Interviewer: How does a binder cover exposed hydrophobic side chains while also satisfying the charges and bare backbone of neighboring loops? That is the problem at this site on a STAS/SEC14 domain-containing protein from Gammaproteobacteria.

The target is: MDTPTINHTTIGSFEIKINRDRHFAHIIFEGEINIVEINNAYMALMDHSLFKHNMNVCNDYSNALLMVSVPELQEHASVVAQYAKQRGNTYKLAMVSNETFSSAFLGMYKVRISETNVDTEVFGSTKSALRWLER

The starting two-helix minibinder is: MKYKLTDDEKEILKKVVKKLEKYIKRLWDYILKLKERYKDDGTYNDPESKKEIREYEQAYKNAKRRKKMYEKDLKQ

A model of the two together, with the target as the first chain:
């Protein structure tokens, strides 16, 4: 019997690491993540001293417990649209989860924003996501 | 909730719930397996055994909470 993968329940947090040479941000989420943490990370990226307009991003949920409802996900899409002039609207967005139900849920967000010019993809591993952004 | 789910979003969310149901069942079965194993080998009351079981029980509770959240979203 395969051992189920679990994530520890801790207070949600994120860390932004900017790869200056490859021009992307790697945002690493940990703990219980709801819409507040996701919005805060989005805003914090734009306030980061190394941020540049249209900087690519990896939202890495591989160590996170995603507790985001569908209305909250839609609210985040509205925040992104509101700040698109500052953030950019032609960047790559990689989202990482190693849980099949989380990957399916993140696929919903990809569909919701499919009419935008943000090139969005869901990955099962951090390695594959970062490789995609480094191209 | 003010937003309505599209038909496509409903179908995706139903699949998410089904995947969560399978995960929840795997967690429950694994928790029972651990408890039985540790009782059989005499380590059930060891602090490390209890800690491991508690971690999986918390994951089980979290998965059920998430499933309930999505079921509420499906009802609108």
């Amino acid at each position: 019997m395969d051992t189920p993968t679990i994530n520890h329940t801790t207070i949600g947090s994120f860390e932004i690491k900017i790869n200056r040479d490859r021009h992307f941000a790697h945002i690493i989420f940990e703990g219980e993540i709801n819409i507040v943490e996701i919005n805060n990370a989005y805003m914090a990226l734009m306030d980061h001293s190394l941020f540049k307009h249209n900087m690519n991003v990896c939202n890495d949920y591989s160590n996170a417990l995603l507790m985001v409802s569908v209305p909250e996900l839609q609210e985040h899409a509205s925040v992104v649209a509101q700040y698109a002039k500052q953030r950019g609207n032609t960047y790559k967005l990689a989202m990482v989860s190693n849980e099949t139900f989380s990957s399916a849920f993140l696929g919903m967000y990809k569909v919701r924003i499919s009419e935008t010019n943000v090139d969005t993809e869901v990955f099962g591993s951090t390695k594959s996501a970062l490789r995609w952004l480094e191209r | 909730m003010k937003y309505k789910l599209t038909d496509d979003e409903k179908e995706i969310l139903k699949k998410v719930v089904k995947k969560l149901e399978k995960y929840i069942k795997r967690l429950w079965d694994y928790i029972l397996k651990l408890k039985e194993r540790y009782k059989d080998d005499g380590t059930y009351n060891d602090p490390e055994s209890k800690k491991e079981i508690r971690e999986y029980e918390q994951a089980y509770k979290n998965a059920k909470r998430r499933k309930k959240m999505y079921e509420k979203d499906l009802k609108q």

Designer: Every structure and binding verdict here comes from computation, with no measurement behind it. Each candidate alters the best design so far, and its swaps carry forward only after a predicted gain.

Interviewer: Take R26K/N62D. Binder R26 touches target P4, while binder N62 hydrogen-bonds to target T9 and touches L65. What happens?

Designer: Predicted affinity is about unchanged. K26 only grazes the proline, and D62 loses the hydrogen bond and sits near target E32, another acid. Neither original contact seems indispensable.

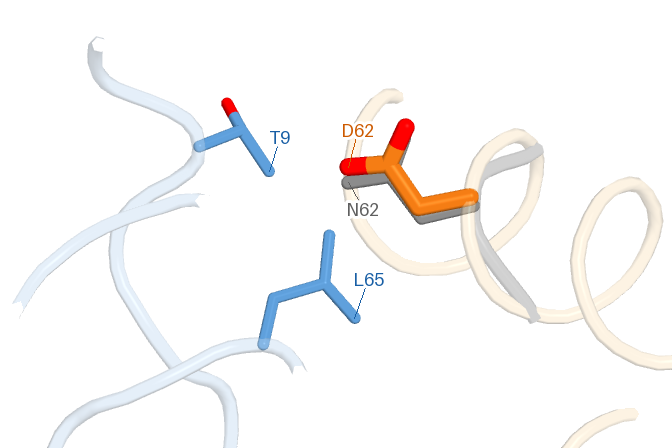
N62D beside target T9 and L65, with the old side chain gray, the new one orange and target residues blue. Throughout, dashed lines are the polar contacts of just the one model drawn; the text follows the consensus of the predictions, so the two can differ.

Interviewer: And A59V/R66I? A59 touches target I6. R66 contacts target M67 and F101, pairs with E99, and hydrogen-bonds to S102 and the L66 backbone.

Designer: That is a predicted loss. V59 keeps its contact, but I66 meets only target L65 and M67. Isoleucine's side chain cannot supply the polar bonds, which probably contributes.

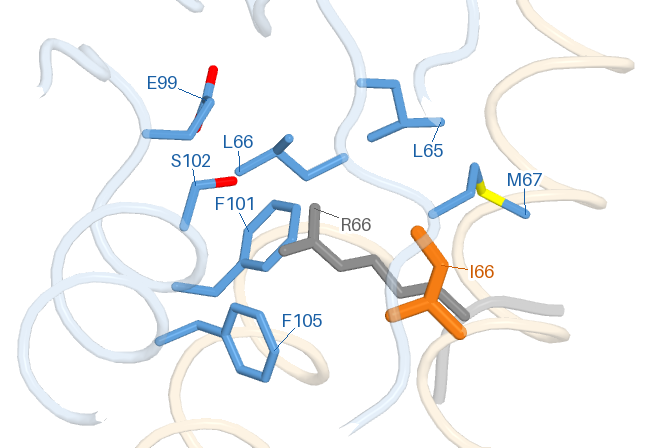
R66I near target L66, M67, E99 and S102.

Interviewer: What about R26I/Y30V/K33G/R65M? R26 and Y30 cover target P4, Y30 also target T3, and K33 grazes target M1. R65 pairs with target E32 and lies against M67.

Designer: Predicted affinity decreases sharply. I26, V30 and G33 make no lasting contact, and M65 retains only target M67. Uncovering the proline and losing the salt bridge may both matter.

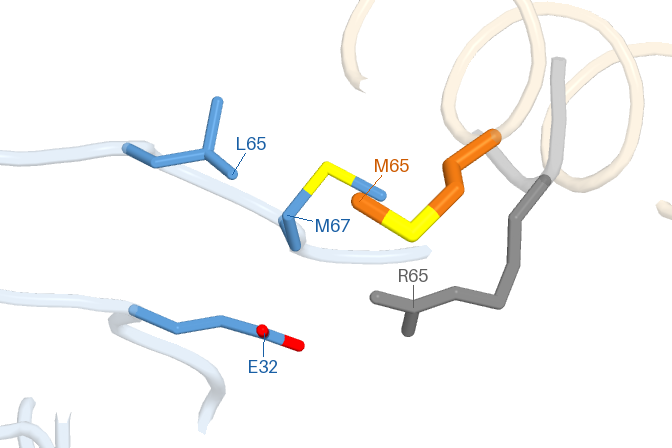
R65M beside target E32, L65 and M67.

Interviewer: Consider I12V/N62T/R66L/D73G. I12 touches target M108, N62 target T9, and R66 target E99 and its surroundings. D73 hydrogen-bonds to the target's V70 backbone.

Designer: It is predicted to bind more weakly. T62 shifts to target I6, L66 keeps only target M67, and V12 and G73 largely disengage. Lost polar bonds are one plausible cause.

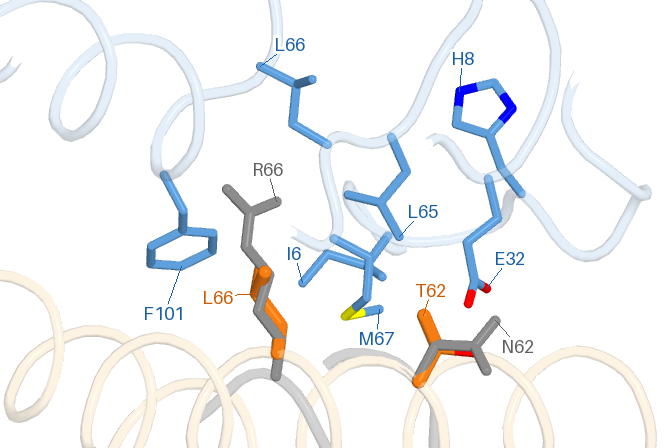
R66L/N62T near target I6, L65, M67 and F101.

Interviewer: How does L20F/Y56I/N62Q/Y70I fare? L20 meets target F101 and N62 target T9. The tyrosines hydrogen-bond to the target backbone at P4 and V68, respectively.

Designer: A large predicted loss. F20 and I70 touch target F101, and Q62 bonds to target E32, but both tyrosine bonds vanish. The new contacts apparently cannot compensate.

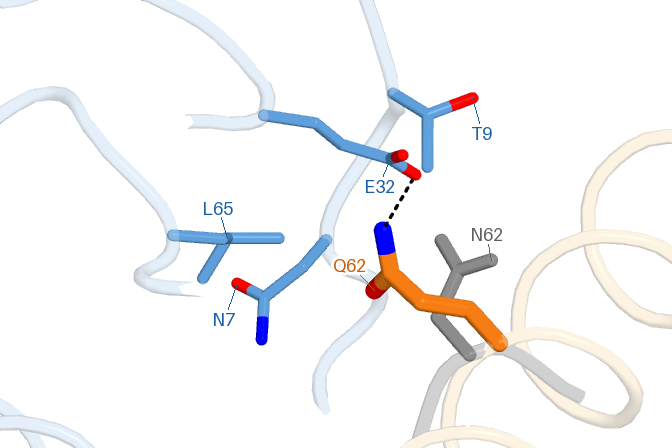
N62Q among target N7, T9, E32 and L65.

Interviewer: And L27F/M69I? L27 rests on target P4, and M69 lies along target M67, V68 and S69.

Designer: This candidate is predicted to bind far more weakly. F27 leaves the proline, and I69 misses target V68. Both swaps remain hydrophobic, so shape is the likelier problem.

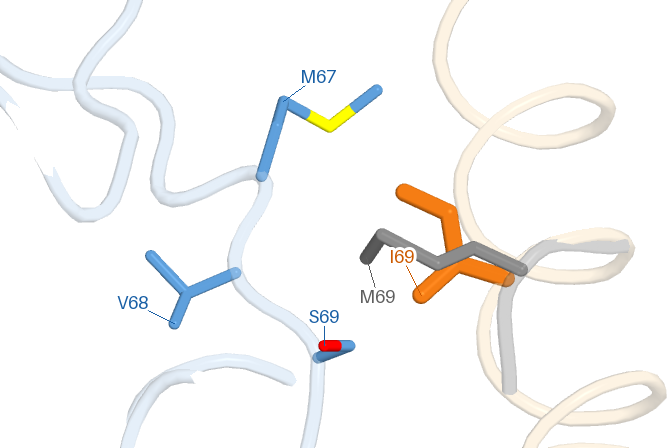
M69I alongside target M67, V68 and S69.

Interviewer: What of I12V/R66D, where I12 touches target M108 and R66 pairs with target E99?

Designer: Predicted affinity decreases steeply, and no reliable bound arrangement emerges. Aspartate might be repelled by that glutamate, though its effect isn't isolated.

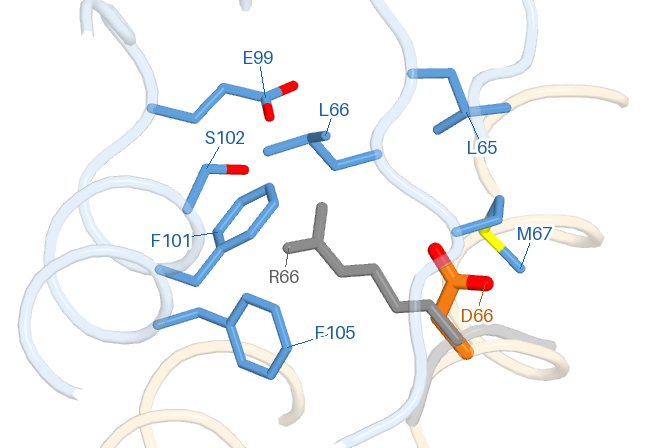
R66D overlaid on the earlier design's pose, near target L66, E99 and S102.

Interviewer: Consider M1I/Y56L. Binder M1 touches target P71, while Y56 lies against target P4 and I6 and hydrogen-bonds to that proline's backbone.

Designer: The pair gives a predicted loss. I1 only brushes target E75, and L56 has no lasting partner. Leucine lacks tyrosine's reach and hydroxyl group, which may be part of the reason.

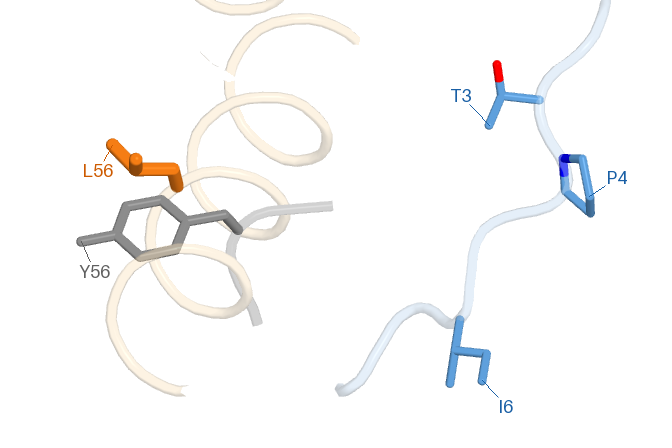
Y56L beside target T3, P4 and I6.

Interviewer: Then L20R/R65N/R66N/D73P? The original residues meet target F101, E32, E99 and V70, respectively.

Designer: The predicted loss is large, and the binder's placement is uncertain. Possible causes include removing salt bridges, putting charge into a hydrophobic contact and disturbing a helix with proline.

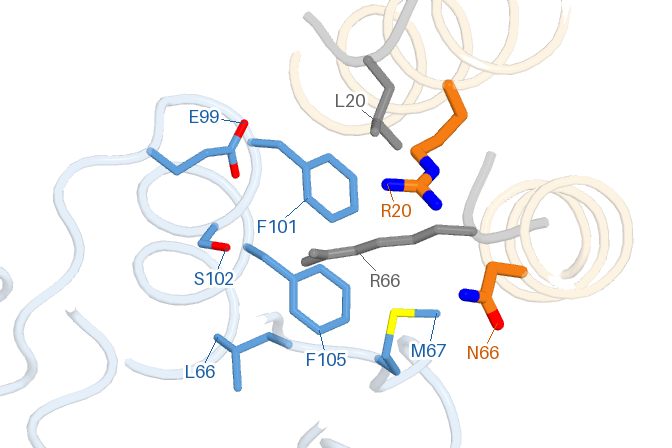
R66N/L20R with target M67, E99, F101 and F105.

Interviewer: How about L5D/L20Y/R65Y/M69I? L5 touches target V70, L20 target F101, R65 target E32, and M69 the target loop around V68.

Designer: It is predicted to bind much more weakly. The complex is too uncertain for reading contacts, so blaming lost hydrophobic fit or charge pairing is conjecture.

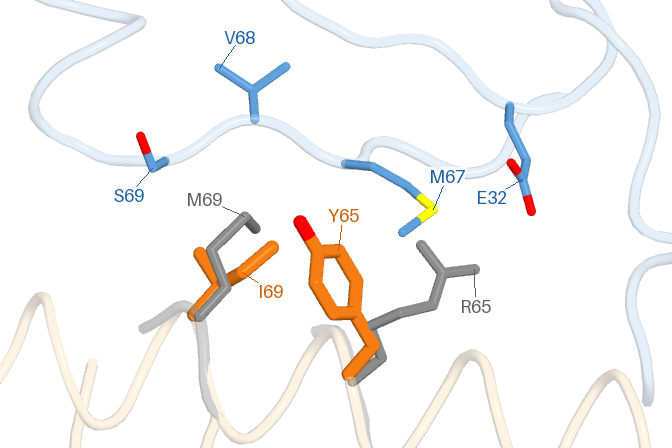
M69I/R65Y with target E32, M67, V68 and S69.

Interviewer: And L5F/E9N/R26E/M69L? L5 meets target V70, E9 pairs with target R112, R26 touches target P4, and M69 follows that same loop.

Designer: Predicted affinity decreases greatly. F5 and L69 preserve their contacts, but N9 loses the salt bridge and E26 moves to target M1. Binder L13 also loses its contacts, suggesting the first helix sits less well.

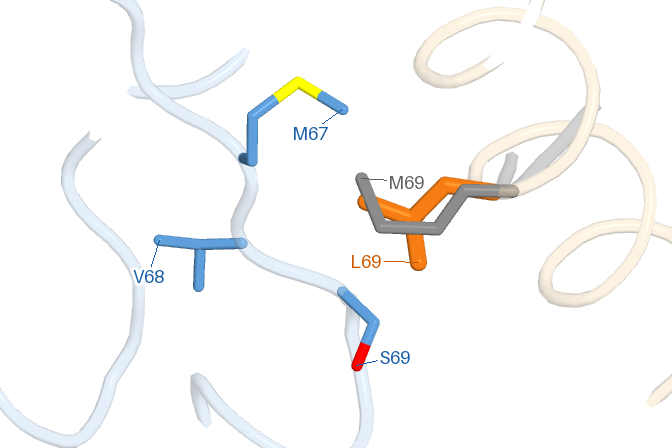
M69L alongside target M67, V68 and S69.

Interviewer: What about Y3F/D8F/E11R/K72R? Y3 touches target Q74, and the others have no regular partner.

Designer: A predicted gain, making this the best design so far. F3 adds target P71, and F8 reaches target M108 and V111, while neither arginine engages. Wider hydrophobic coverage probably helps, but no swap is tested alone.

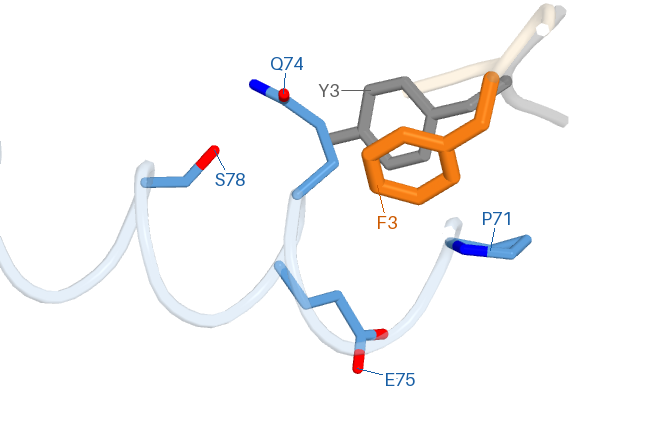
Y3F near target P71, Q74 and E75.

Interviewer: From that design, E55Q/R66Q? E55 touches target H8, and R66 now contacts target M67 and E99.

Designer: Predicted affinity holds about level, so neither is kept. Q55 grazes target I6. Q66 touches target L65 and M67 and hydrogen-bonds to the L66 backbone, perhaps offsetting the missing salt bridge.

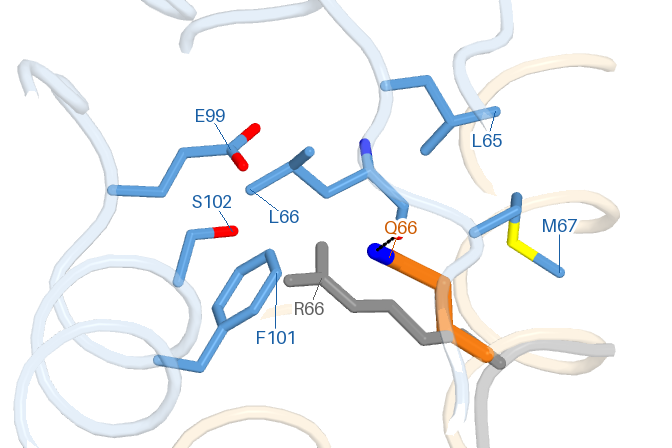
R66Q near target L65, L66, M67 and E99.

Interviewer: And F3I/N62V? F3 covers target P71 and Q74, and N62 meets target T9 and L65.

Designer: Predicted affinity decreases. I3 keeps both partners, while V62 touches target T9 without a hydrogen bond. N62D loses that bond with little apparent cost, so these contacts don't clearly explain the result.

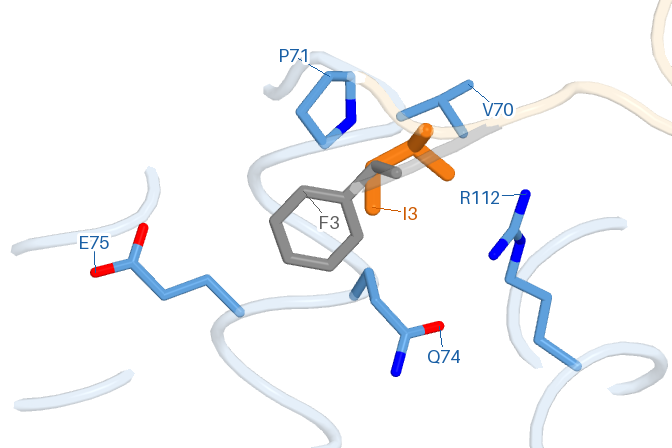
F3I near target V70, P71 and Q74.

Interviewer: Take F3R/I12R/K33W/R66H. F3 touches target P71 and Q74, I12 target A104 and M108, and R66 target M67 and E99. K33 has no steady partner.

Designer: It is predicted to bind more weakly. W33 finds target M1 and H66 bonds to the target's L66 backbone, but R3 loses target P71 and R12 loses target A104. Charged side chains may suit those nonpolar spots poorly.

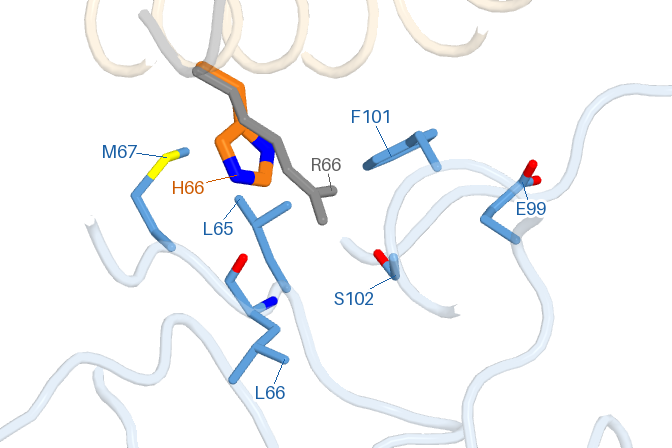
R66H near target L66, M67, E99 and F101.

Interviewer: What of R26Y/Y56I/R65M/R66Q? R26 and Y56 contact target P4, while R65 and R66 pair with target E32 and E99.

Designer: That brings a predicted loss. Y26 moves to target M1, I56 only brushes target I6, and both salt bridges disappear. Since R66Q appears tolerable earlier, the other swaps are likelier causes.

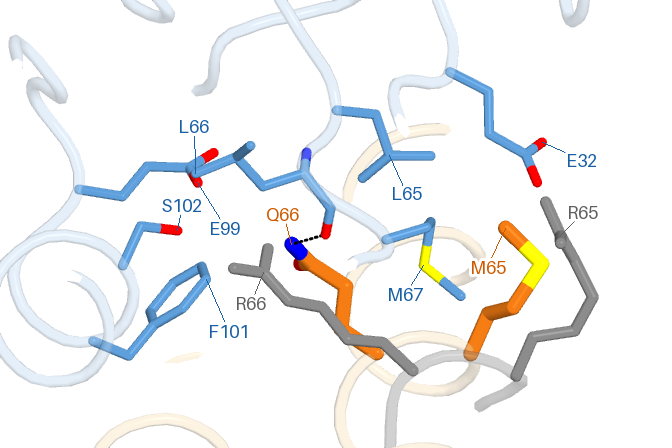
R66Q/R65M near target E32, L66, M67 and E99.

Interviewer: And K19G/D29K? K19 lies against target F101, and D29 has no consistent contact.

Designer: Predicted affinity increases, and both swaps join the best design so far. G19 scarcely reaches target F101, and K29 finds no partner. The contacts leave this predicted gain unexplained.

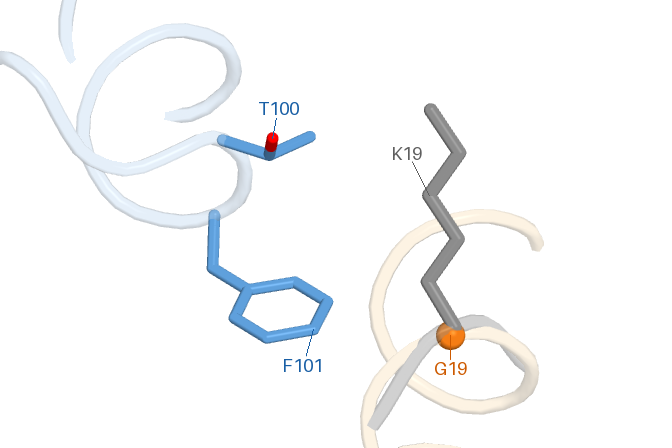
K19G beside target T100 and F101.

Interviewer: Then G19A/Y30A/Y56F/N62Q? G19 grazes target F101, Y30 covers target T3 and P4, Y56 target P4 and I6, and N62 target L65.

Designer: The result is a predicted loss. A19 touches target F101, F56 adds target T3, and Q62 bonds to target E32 and the H8 backbone. A30 keeps only target P4, so removing its ring may outweigh those additions.

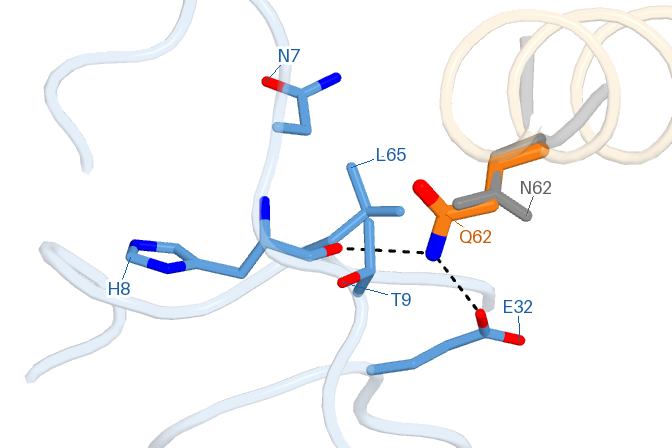
N62Q among target H8, T9, E32 and L65.

Interviewer: How about V16I/K50Q? V16 touches target F101, and K50 has no stable partner.

Designer: Predicted affinity is essentially unchanged, and neither swap stays. I16 adds target A104 and F105, but binder R66 loses target F101, possibly an even trade.

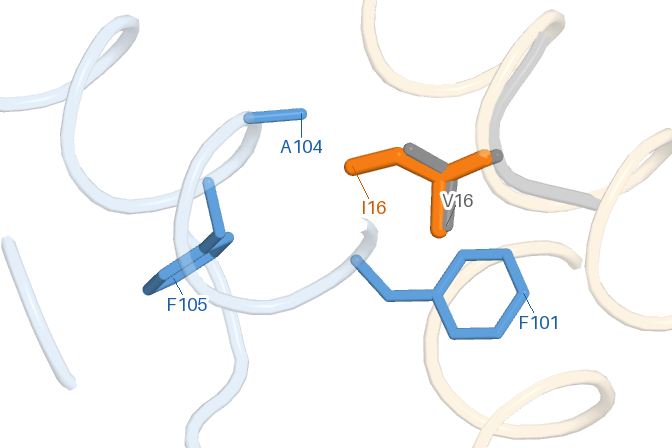
V16I near target F101, A104 and F105.

Interviewer: Which design is best overall?

Designer: The one carrying Y3F/D8F/E11R/K19G/D29K/K72R, which is predicted to bind more tightly than the start, with a confidently modelled interface.

Its sequence is: MKFKLTDFEKRILKKVVKGLEKYIKRLWKYILKLKERYKDDGTYNDPESKKEIREYEQAYKNAKRRKKMYERDLKQ

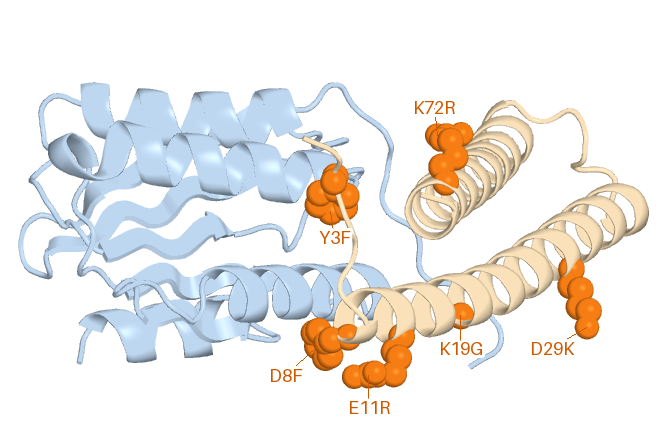
The final complex, with the target pale blue, the binder pale orange and side chains changed from the start as orange spheres.

Interviewer: So what does this target want from a binder?

Designer: The predictions favor hydrophobic coverage of its helices. Binder F3, L5 and L13 surround target V70, binder F8 and I12 cover target M108, and binder V16, L20, Y23 and Y70 meet target F101 or F105. Binder L27, Y30 and Y56 supply a leucine and aromatic rings around target P4.

Along the loops, they favor side chains that combine reach with polar bonding: R65 for target E32, and R66 for target E99 and the L66 backbone, though glutamine seems tolerable at 66. Flexible M69 follows the target loop at V68. Elsewhere, D73 bonds to the target's V70 backbone and E9 pairs with target R112.

They argue against aliphatic or acidic residues at binder position 66, smaller replacements for the tyrosines at 30, 56 and 70, and charges within the hydrophobic contacts. Because every candidate combines swaps, each of these preferences remains an inference.